User: What is the target, and where does this nanobody sit on it?
Target: MKIKDCMKRNVYTVTPATSIAEAAKIFSEKHVGSLPVVNSQGKLVGMVQLRNLLEFVLPDFLKLLDDFDFVPDFGAIEQRVPSAEVLSRSVESIMGSPVSVSAESGLLRAFSLLHQHQIHDLSVVDGQGVLIGIVSRVDIGAAFLSGWNVTQGG
Starting nanobody: QVQLVESGGGLVQPGGSLRLSCAASGFTSSDVIMGWYRQAPGKQRELVARFFSDGSTYYADSVKGRFTISGDNAKNTVYLQMNSLKPEDTAVYYCNAIEYPGSGVRLMSDYWGQGTQVTVSS

In silico complex, binder last:
């Protein structure tokens, strides 16, 4: 089984010029954790993860703490909204590296990339770098486990 | 609502020519990549040629110099001129379109035609 057999072919995407406000709206409304960033030729140039947006509201000192379990909520900071200036910035200013995989890749190769980069989603690109899909850790895991034939013994 | 309508396939002798057409409709974006894939019996579908929204093109090595892709962005139509055809070009040829956002946030989707048979035999 290859990535092409378990990837999603309908993908919400943004452009480098898309505003942070627009990206935030999609994360909230479509319940996705990542948005591939594509240029006018459809080539993958970056990824925006939900955590990239949430970092605007987290105090910097909390990023150094190992354990948030003792804090039931952060009070007024949970109601904080970034300024209009921040919300108008482009996703290019916050996007991460365009980590991707081929549709012909094996499942374990793709899983290793997710683990190595500590990410939950991979963009799937063709030989010209054109975005053709997205695959999650769950998509890969479920496809891999389906090959164990554990449901047919019953 | 997106529709791809293919035409131009058929039977041809080695060395002959065919011209495939694919007309697409229903796109909501001007950033559409159109192209042709082919699938020979017992083989995986492979990319043959691609026409980008900026007019640039791509060709698989096996068809470079023999095939020419062209398009009319205003009509969302792509053509594949296939010259110097060989028996190994025998396959079902599929039109493909990938719609990308031109601006803002949009759902990327890919679309496929029904396929048209190209047969090259003596």
């Amino acid at each position: 089984m290859k990535i092409k057999d378990c990837m999603k072919r309908n993908v919400y995407t943004v452009t480098p010029a898309t505003s942070i406000a627009e990206a935030a709206k999609i994360f909230s409304e479509k319940h996705v954790g990542s948005l591939p960033v594509v240029n006018s030729q459809g080539k993958l140039v970056g990824m925006v993860q939900l955590r990239n947006l949430l970092e605007f509201v987290l105090p910097d000192f909390l990023k150094l703490l190992d354990d948030f379990d003792f804090v039931p909520d952060f009070g007024a900071i949970e109601q904080r909204v970034p300024s209009a200036e921040v919300l108008s910035r482009s996703v290019e200013s916050i996007m991460g590296s365009p980590v991707s995989v081929s549709a012909e890749s094996g499942l374990l190769r793709a899983f290793s990339l997710l683990h190595q980069h500590q990410i939950h989603d991979l963009s799937v690109v063709d030989g010209q770098g054109v975005l053709i899909g997205i695959v999650s850790r769950v998509d890969i895991g479920a496809a891999f486990l389906s090959g164990w034939n554990v449901t047919q013994g019953g | 609502q997106v529709q791809l309508v293919e035409s131009g396939g058929g039977l041809v002798q080695p060395g002959g020519s065919l011209r495939l057409s694919c007309a697409a409709s229903g796109f909501t974006s001007s950033d559409v990549i159109m192209g042709w894939y082919r699938q020979a019996p017992g083989k995986q579908r492979e990319l043959v040629a691609r026409f980008f929204s900026d007019g640039s093109t791509y060709y698989a090595d096996s068809v470079k110099g023999r095939f020419t892709i062209s398009g009319d962005n205003a009509k969302n139509t792509v053509y594949l001129q296939m010259n110097s055809l060989k028996p190994e070009d025998t396959a079902v040829y599929y039109c493909n379109a990938i719609e990308y956002p031109g601006s803002g946030v949009r759902l990327m989707s890919d679309y496929w035609g029904q396929g048209t048979q190209v047969t090259v035999s003596s």

Advisor: It is a CBS domain-containing protein from Chloroflexota. Structures and binding changes here are a prediction model's assessment of each variant, not measurements. Numbering is sequential along each chain, rather than by an antibody scheme.

The nanobody's CDR3 runs along target residues R9 to T13, pairing backbone to backbone, and also reaches target V38, L131 and I132. CDR2 meets the target around Q41 and D126.

User: What does R106K+D110E do?

Advisor: It is predicted to improve binding. In CDR3, lysine keeps the backbone hydrogen bond to target T13 and also rests against that residue. The longer glutamate gives up aspartate's salt bridge to target R9, while binder Y58 gains a hydrogen bond to target Q128. Neither substitution can be credited alone. This becomes the parent sequence.

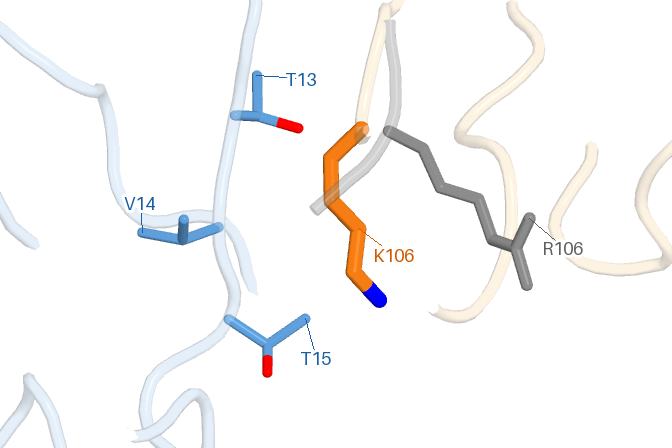
R106K beside target T13, V14 and T15, with the old side chain gray, the new one orange and target residues blue. The close-ups each come from a single predicted structure, whose polar contacts are dashed; the discussion ignores those that don't recur across predictions.

User: And Y100L+L107R?

Advisor: Predicted binding is much weaker. In the parent's CDR3, Y100 lies against target V38 and G42 and hydrogen-bonds to the target backbone, while L107 covers target N10, V11 and Y12. The variant cannot be placed reliably, perhaps because it removes a ring and puts charge in a nonpolar contact.

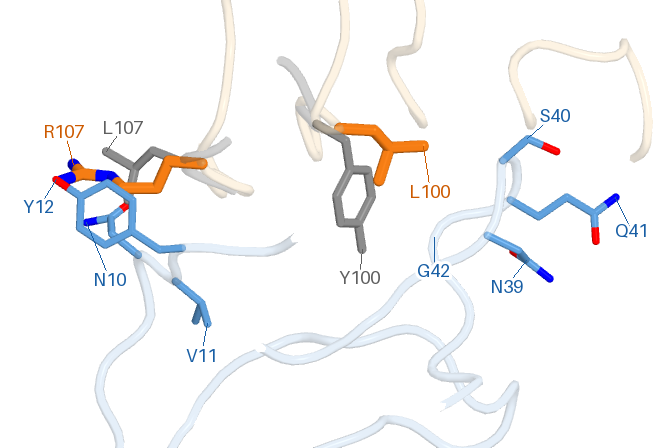
Y100L+L107R near target N10 to Y12 and N39 to G42.

User: What about Y100R+L107K?

Advisor: A large predicted loss, again without a dependable pose. Both new side chains are flexible and positively charged, and probably substitute poorly for the ring and the compact leucine.

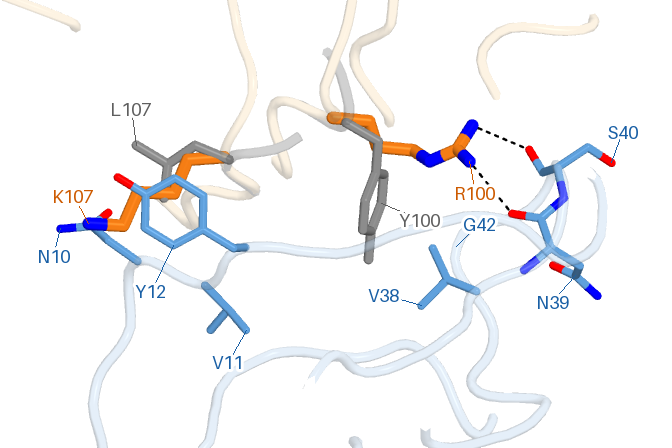
Y100R+L107K with target N10 to Y12, V38 and G42.

User: How does L107A+E110Y fare?

Advisor: The modelled interaction gets weaker. Alanine still touches target N10, V11 and Y12, but offers less surface than leucine. Tyrosine trades glutamate's faint contact with target R9 for packing against target I132. Either could be responsible, and the parent stays.

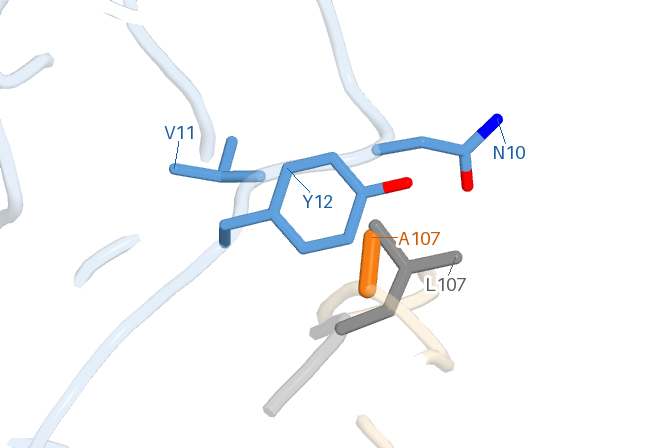
L107A beside target N10, V11 and Y12.

User: What happens with I33V+R50G?

Advisor: This variant is far less likely to bind, by the model, and its placement is uncertain. I33 in CDR1 lies against target Q41 and V130. R50 in CDR2 also meets V130 and forms a salt bridge with target D126. Valine shortens the first side chain, and glycine removes the second entirely.

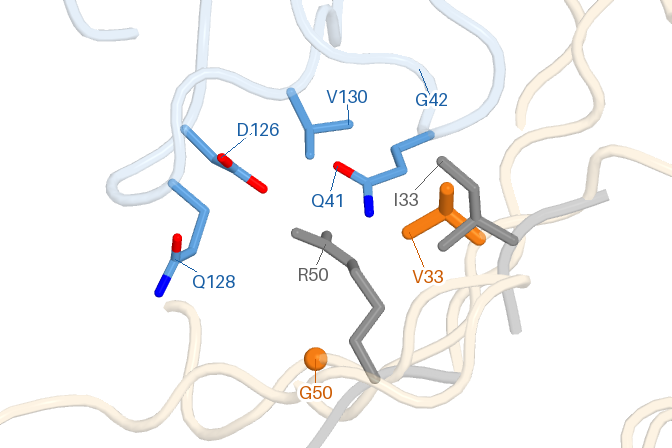
I33V+R50G near target Q41, D126 and V130.

User: And Y100K+L107S?

Advisor: It is predicted to impair binding severely, leaving no trustworthy pose. Lysine lacks the flat face tyrosine presents to target V38 and G42, and small, polar serine would cover little of target Y12.

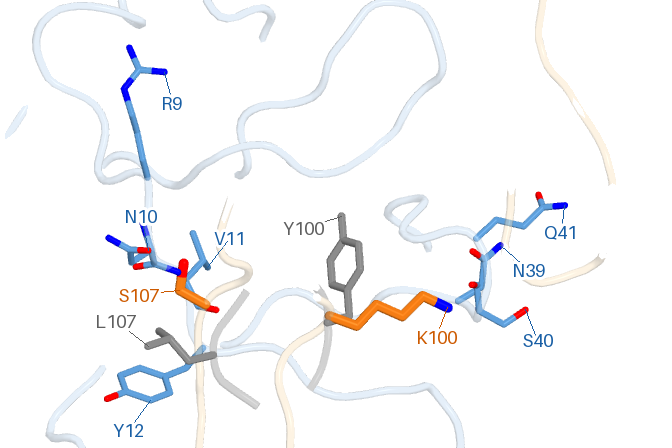
Y100K+L107S, overlaid on the parent's pose, near target R9 to Y12 and N39 to Q41.

User: What of R50K+Y100F?

Advisor: Predicted binding is far weaker, and the arrangement is unresolved. Lysine keeps the charge but lacks arginine's reach and forked tip for engaging target D126. Phenylalanine keeps the ring but lacks the hydroxyl for bonding to the target backbone. Which difference matters is unclear.

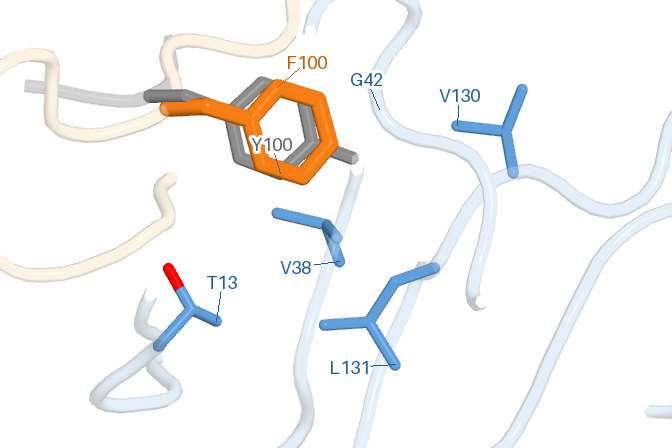
Y100F with target V38, G42, V130 and L131.

User: How about F52L+V105Y?

Advisor: A predicted loss, though a smaller one. F52 in CDR2 rests against target Q41 and K43, and V105 in CDR3 against target Y12 and K30. Losing one ring or accommodating another may be costly, but the pose is too doubtful to say.

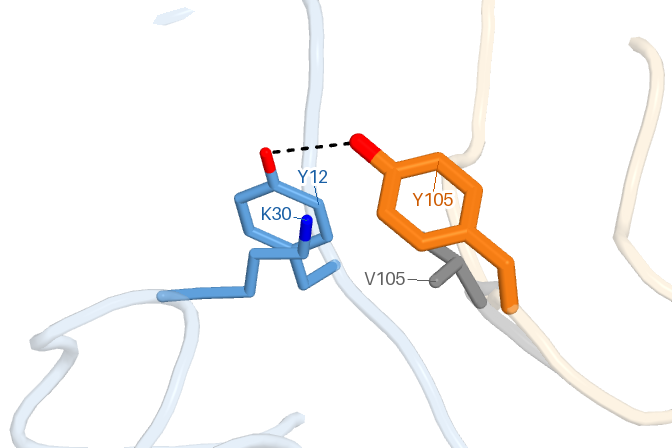
V105Y beside target Y12 and K30.

User: What does I33N+S56A+V105M do?

Advisor: The modelled interaction gets much weaker, with no reliable placement. Asparagine puts a polar group by target V130, alanine removes the CDR2 serine's hydrogen bond to target Q41, and methionine lengthens the side chain by target Y12. Their effects cannot be separated.

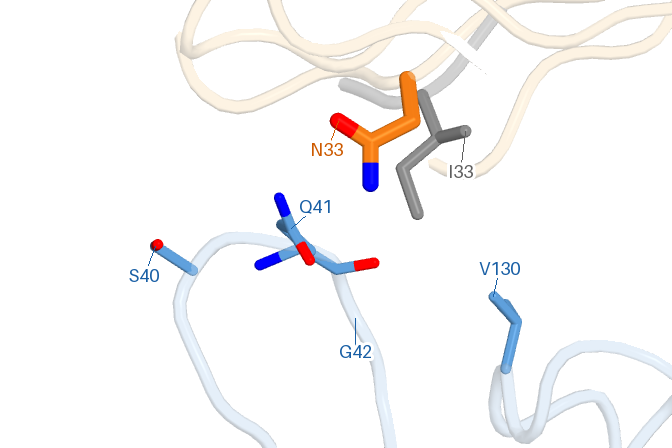
I33N, overlaid on the parent's pose, near target Q41 and V130.

User: And R50Y+F52Y?

Advisor: It brings a large predicted loss and an uncertain pose. Tyrosine at 50 cannot form the salt bridge to target D126, while at 52 it only adds a hydroxyl to the ring by target Q41.

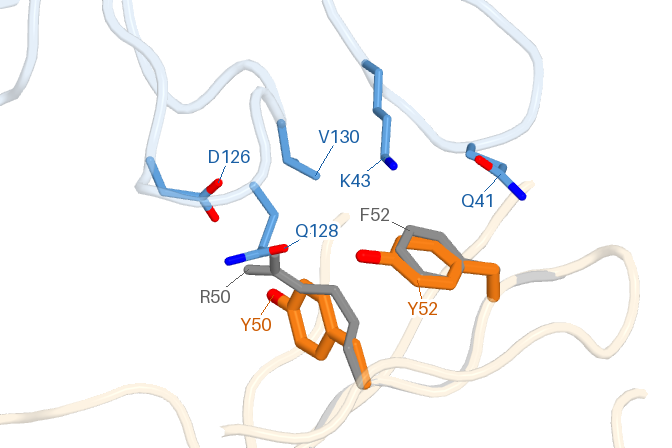
R50Y+F52Y, overlaid on the parent's pose, near target Q41, K43 and D126.

User: What about I98V+M108W?

Advisor: By the model, this variant is much less likely to bind. In CDR3, I98 only grazes the target, whereas M108 nestles against target V11, L131 and I132 and shares a backbone hydrogen bond with V11. Rigid tryptophan may not fit there, though no pose is firm enough to show it.

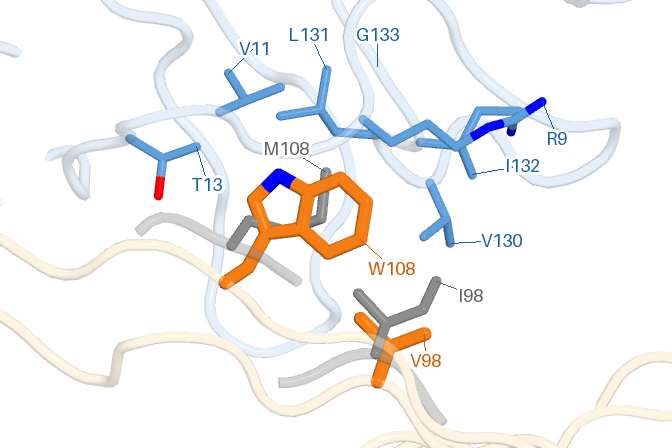
I98V+M108W with target V11, L131 and I132.

User: How does L107M+M108I fare?

Advisor: Predicted binding is weaker. Methionine at 107 keeps target N10 and Y12 but loses V11. Isoleucine at 108 retains the backbone bond and its contact with target L131, but no longer packs against V11 or I132, possibly because it is shorter and branched. Binder R50, Y58 and Y100 also lose contacts.

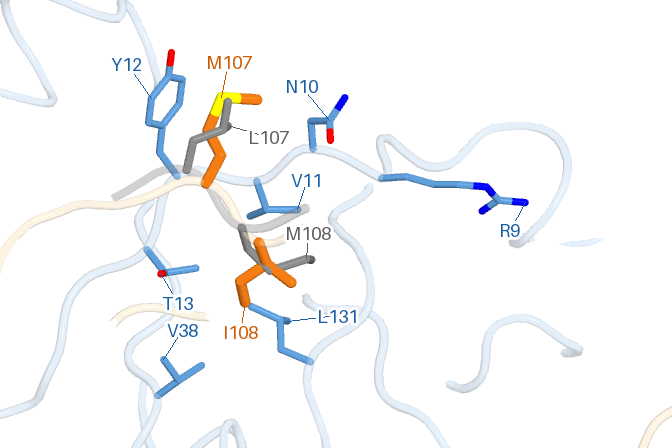
L107M+M108I along target R9 to T13 and L131.

User: And R50L+S53G?

Advisor: It is predicted to impair binding greatly, and the model settles on no convincing pose. Leucine cannot pair with the charge on target D126. S53 in CDR2 only brushes target S40, so the lost salt bridge seems the likelier cause, although glycine could also loosen the loop.

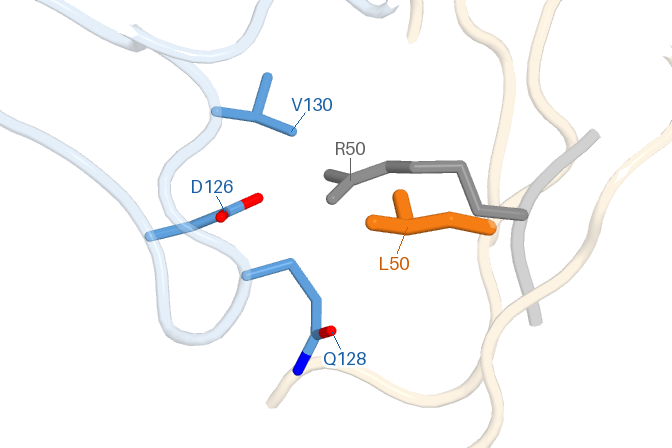
R50L near target D126, Q128 and V130.

User: What does F52Y+K106R do?

Advisor: The modelled interaction gets stronger, making this the parent sequence. Y52 stays against target Q41 but leaves K43. The restored R106 keeps the backbone pairing with target T13 and adds further hydrogen bonding to it. Binder framework residue Y37 gains a hydrogen bond to target D126, and binder V105 meets target I26, while Y100 loses its bond to target L131. Since tyrosine is tolerated at 52 here, R50Y probably drove the earlier R50Y+F52Y loss.

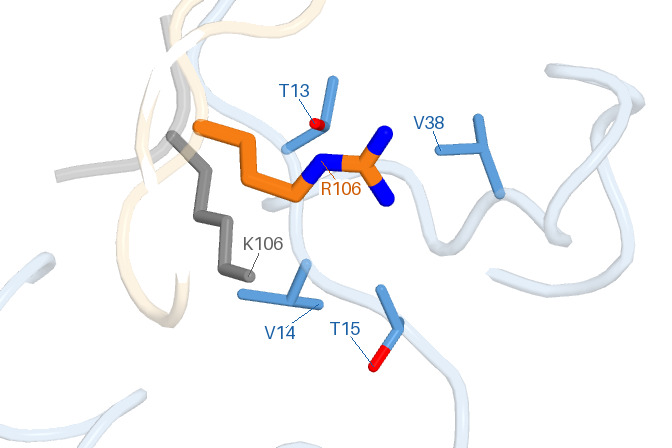
K106R beside target T13, V14, T15 and V38.

User: And D54S+P101V+E110N?

Advisor: A large predicted gain, so all three are carried forward. In the current parent, E110 leans on target I132. Asparagine keeps that contact, hydrogen-bonds to the I132 backbone, and both touches target R9 and pairs with its backbone. Its short, neutral amide seems well suited to bonding with main chain.

In CDR2, S54 drops aspartate's marginal contact with target Q41, and neither proline nor valine at 101 in CDR3 steadily touches the target. Binder Q44 gains contact with target E104, while S56 loses its bond to target Q41. N110 is the most visible explanation, but the other substitutions could contribute through loop shape.

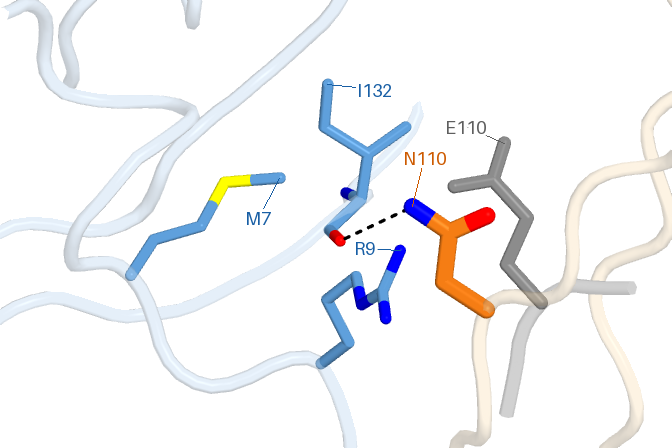
E110N beside target M7, R9 and I132.

User: Which design is best overall?

Advisor: That last variant, which differs from the start by F52Y+D54S+P101V+D110N. Its predicted binding is much stronger than the starting nanobody's, and its interface is modelled with confidence.
Final nanobody: QVQLVESGGGLVQPGGSLRLSCAASGFTSSDVIMGWYRQAPGKQRELVARFYSSGSTYYADSVKGRFTISGDNAKNTVYLQMNSLKPEDTAVYYCNAIEYVGSGVRLMSNYWGQGTQVTVSS

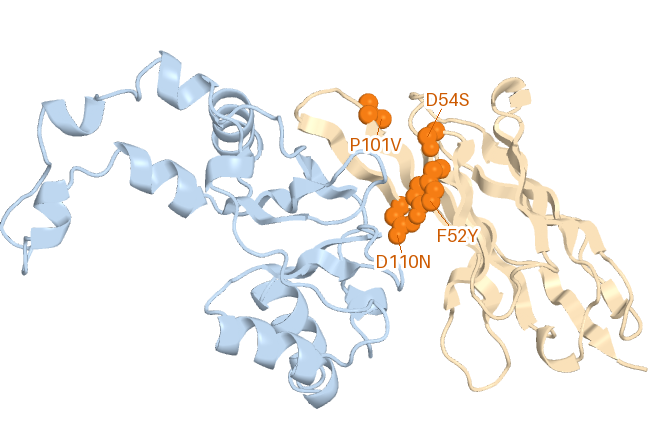
The final complex, with the target pale blue, the binder pale orange and side chains that differ from the start as orange spheres.

User: So what does this target want from a binder?

Advisor: The predictions favor a CDR3 whose backbone pairs with target R9, V11 and T13, through binder positions 110, 108 and 106. They favor leucine at 107 over target N10 to Y12, and flexible, nonpolar methionine at 108 against target V11, L131 and I132. Arginine and lysine are both tolerated at 106. At 110, the best design uses neutral asparagine, so a salt bridge to target R9 appears dispensable.

Elsewhere they favor arginine at 50 for target D126, tyrosine at 100 against target V38 and G42, and an aromatic ring at 52 by target Q41. Binder Y37 and Y58 add hydrogen bonds to target D126 and Q128.

The predictions argue against replacing R50 or Y100, even conservatively, against shrinking or charging position 107, and against bulky or branched residues at 108. Every variant combines substitutions, so these preferences are inferences, and whether any design really binds is unknown.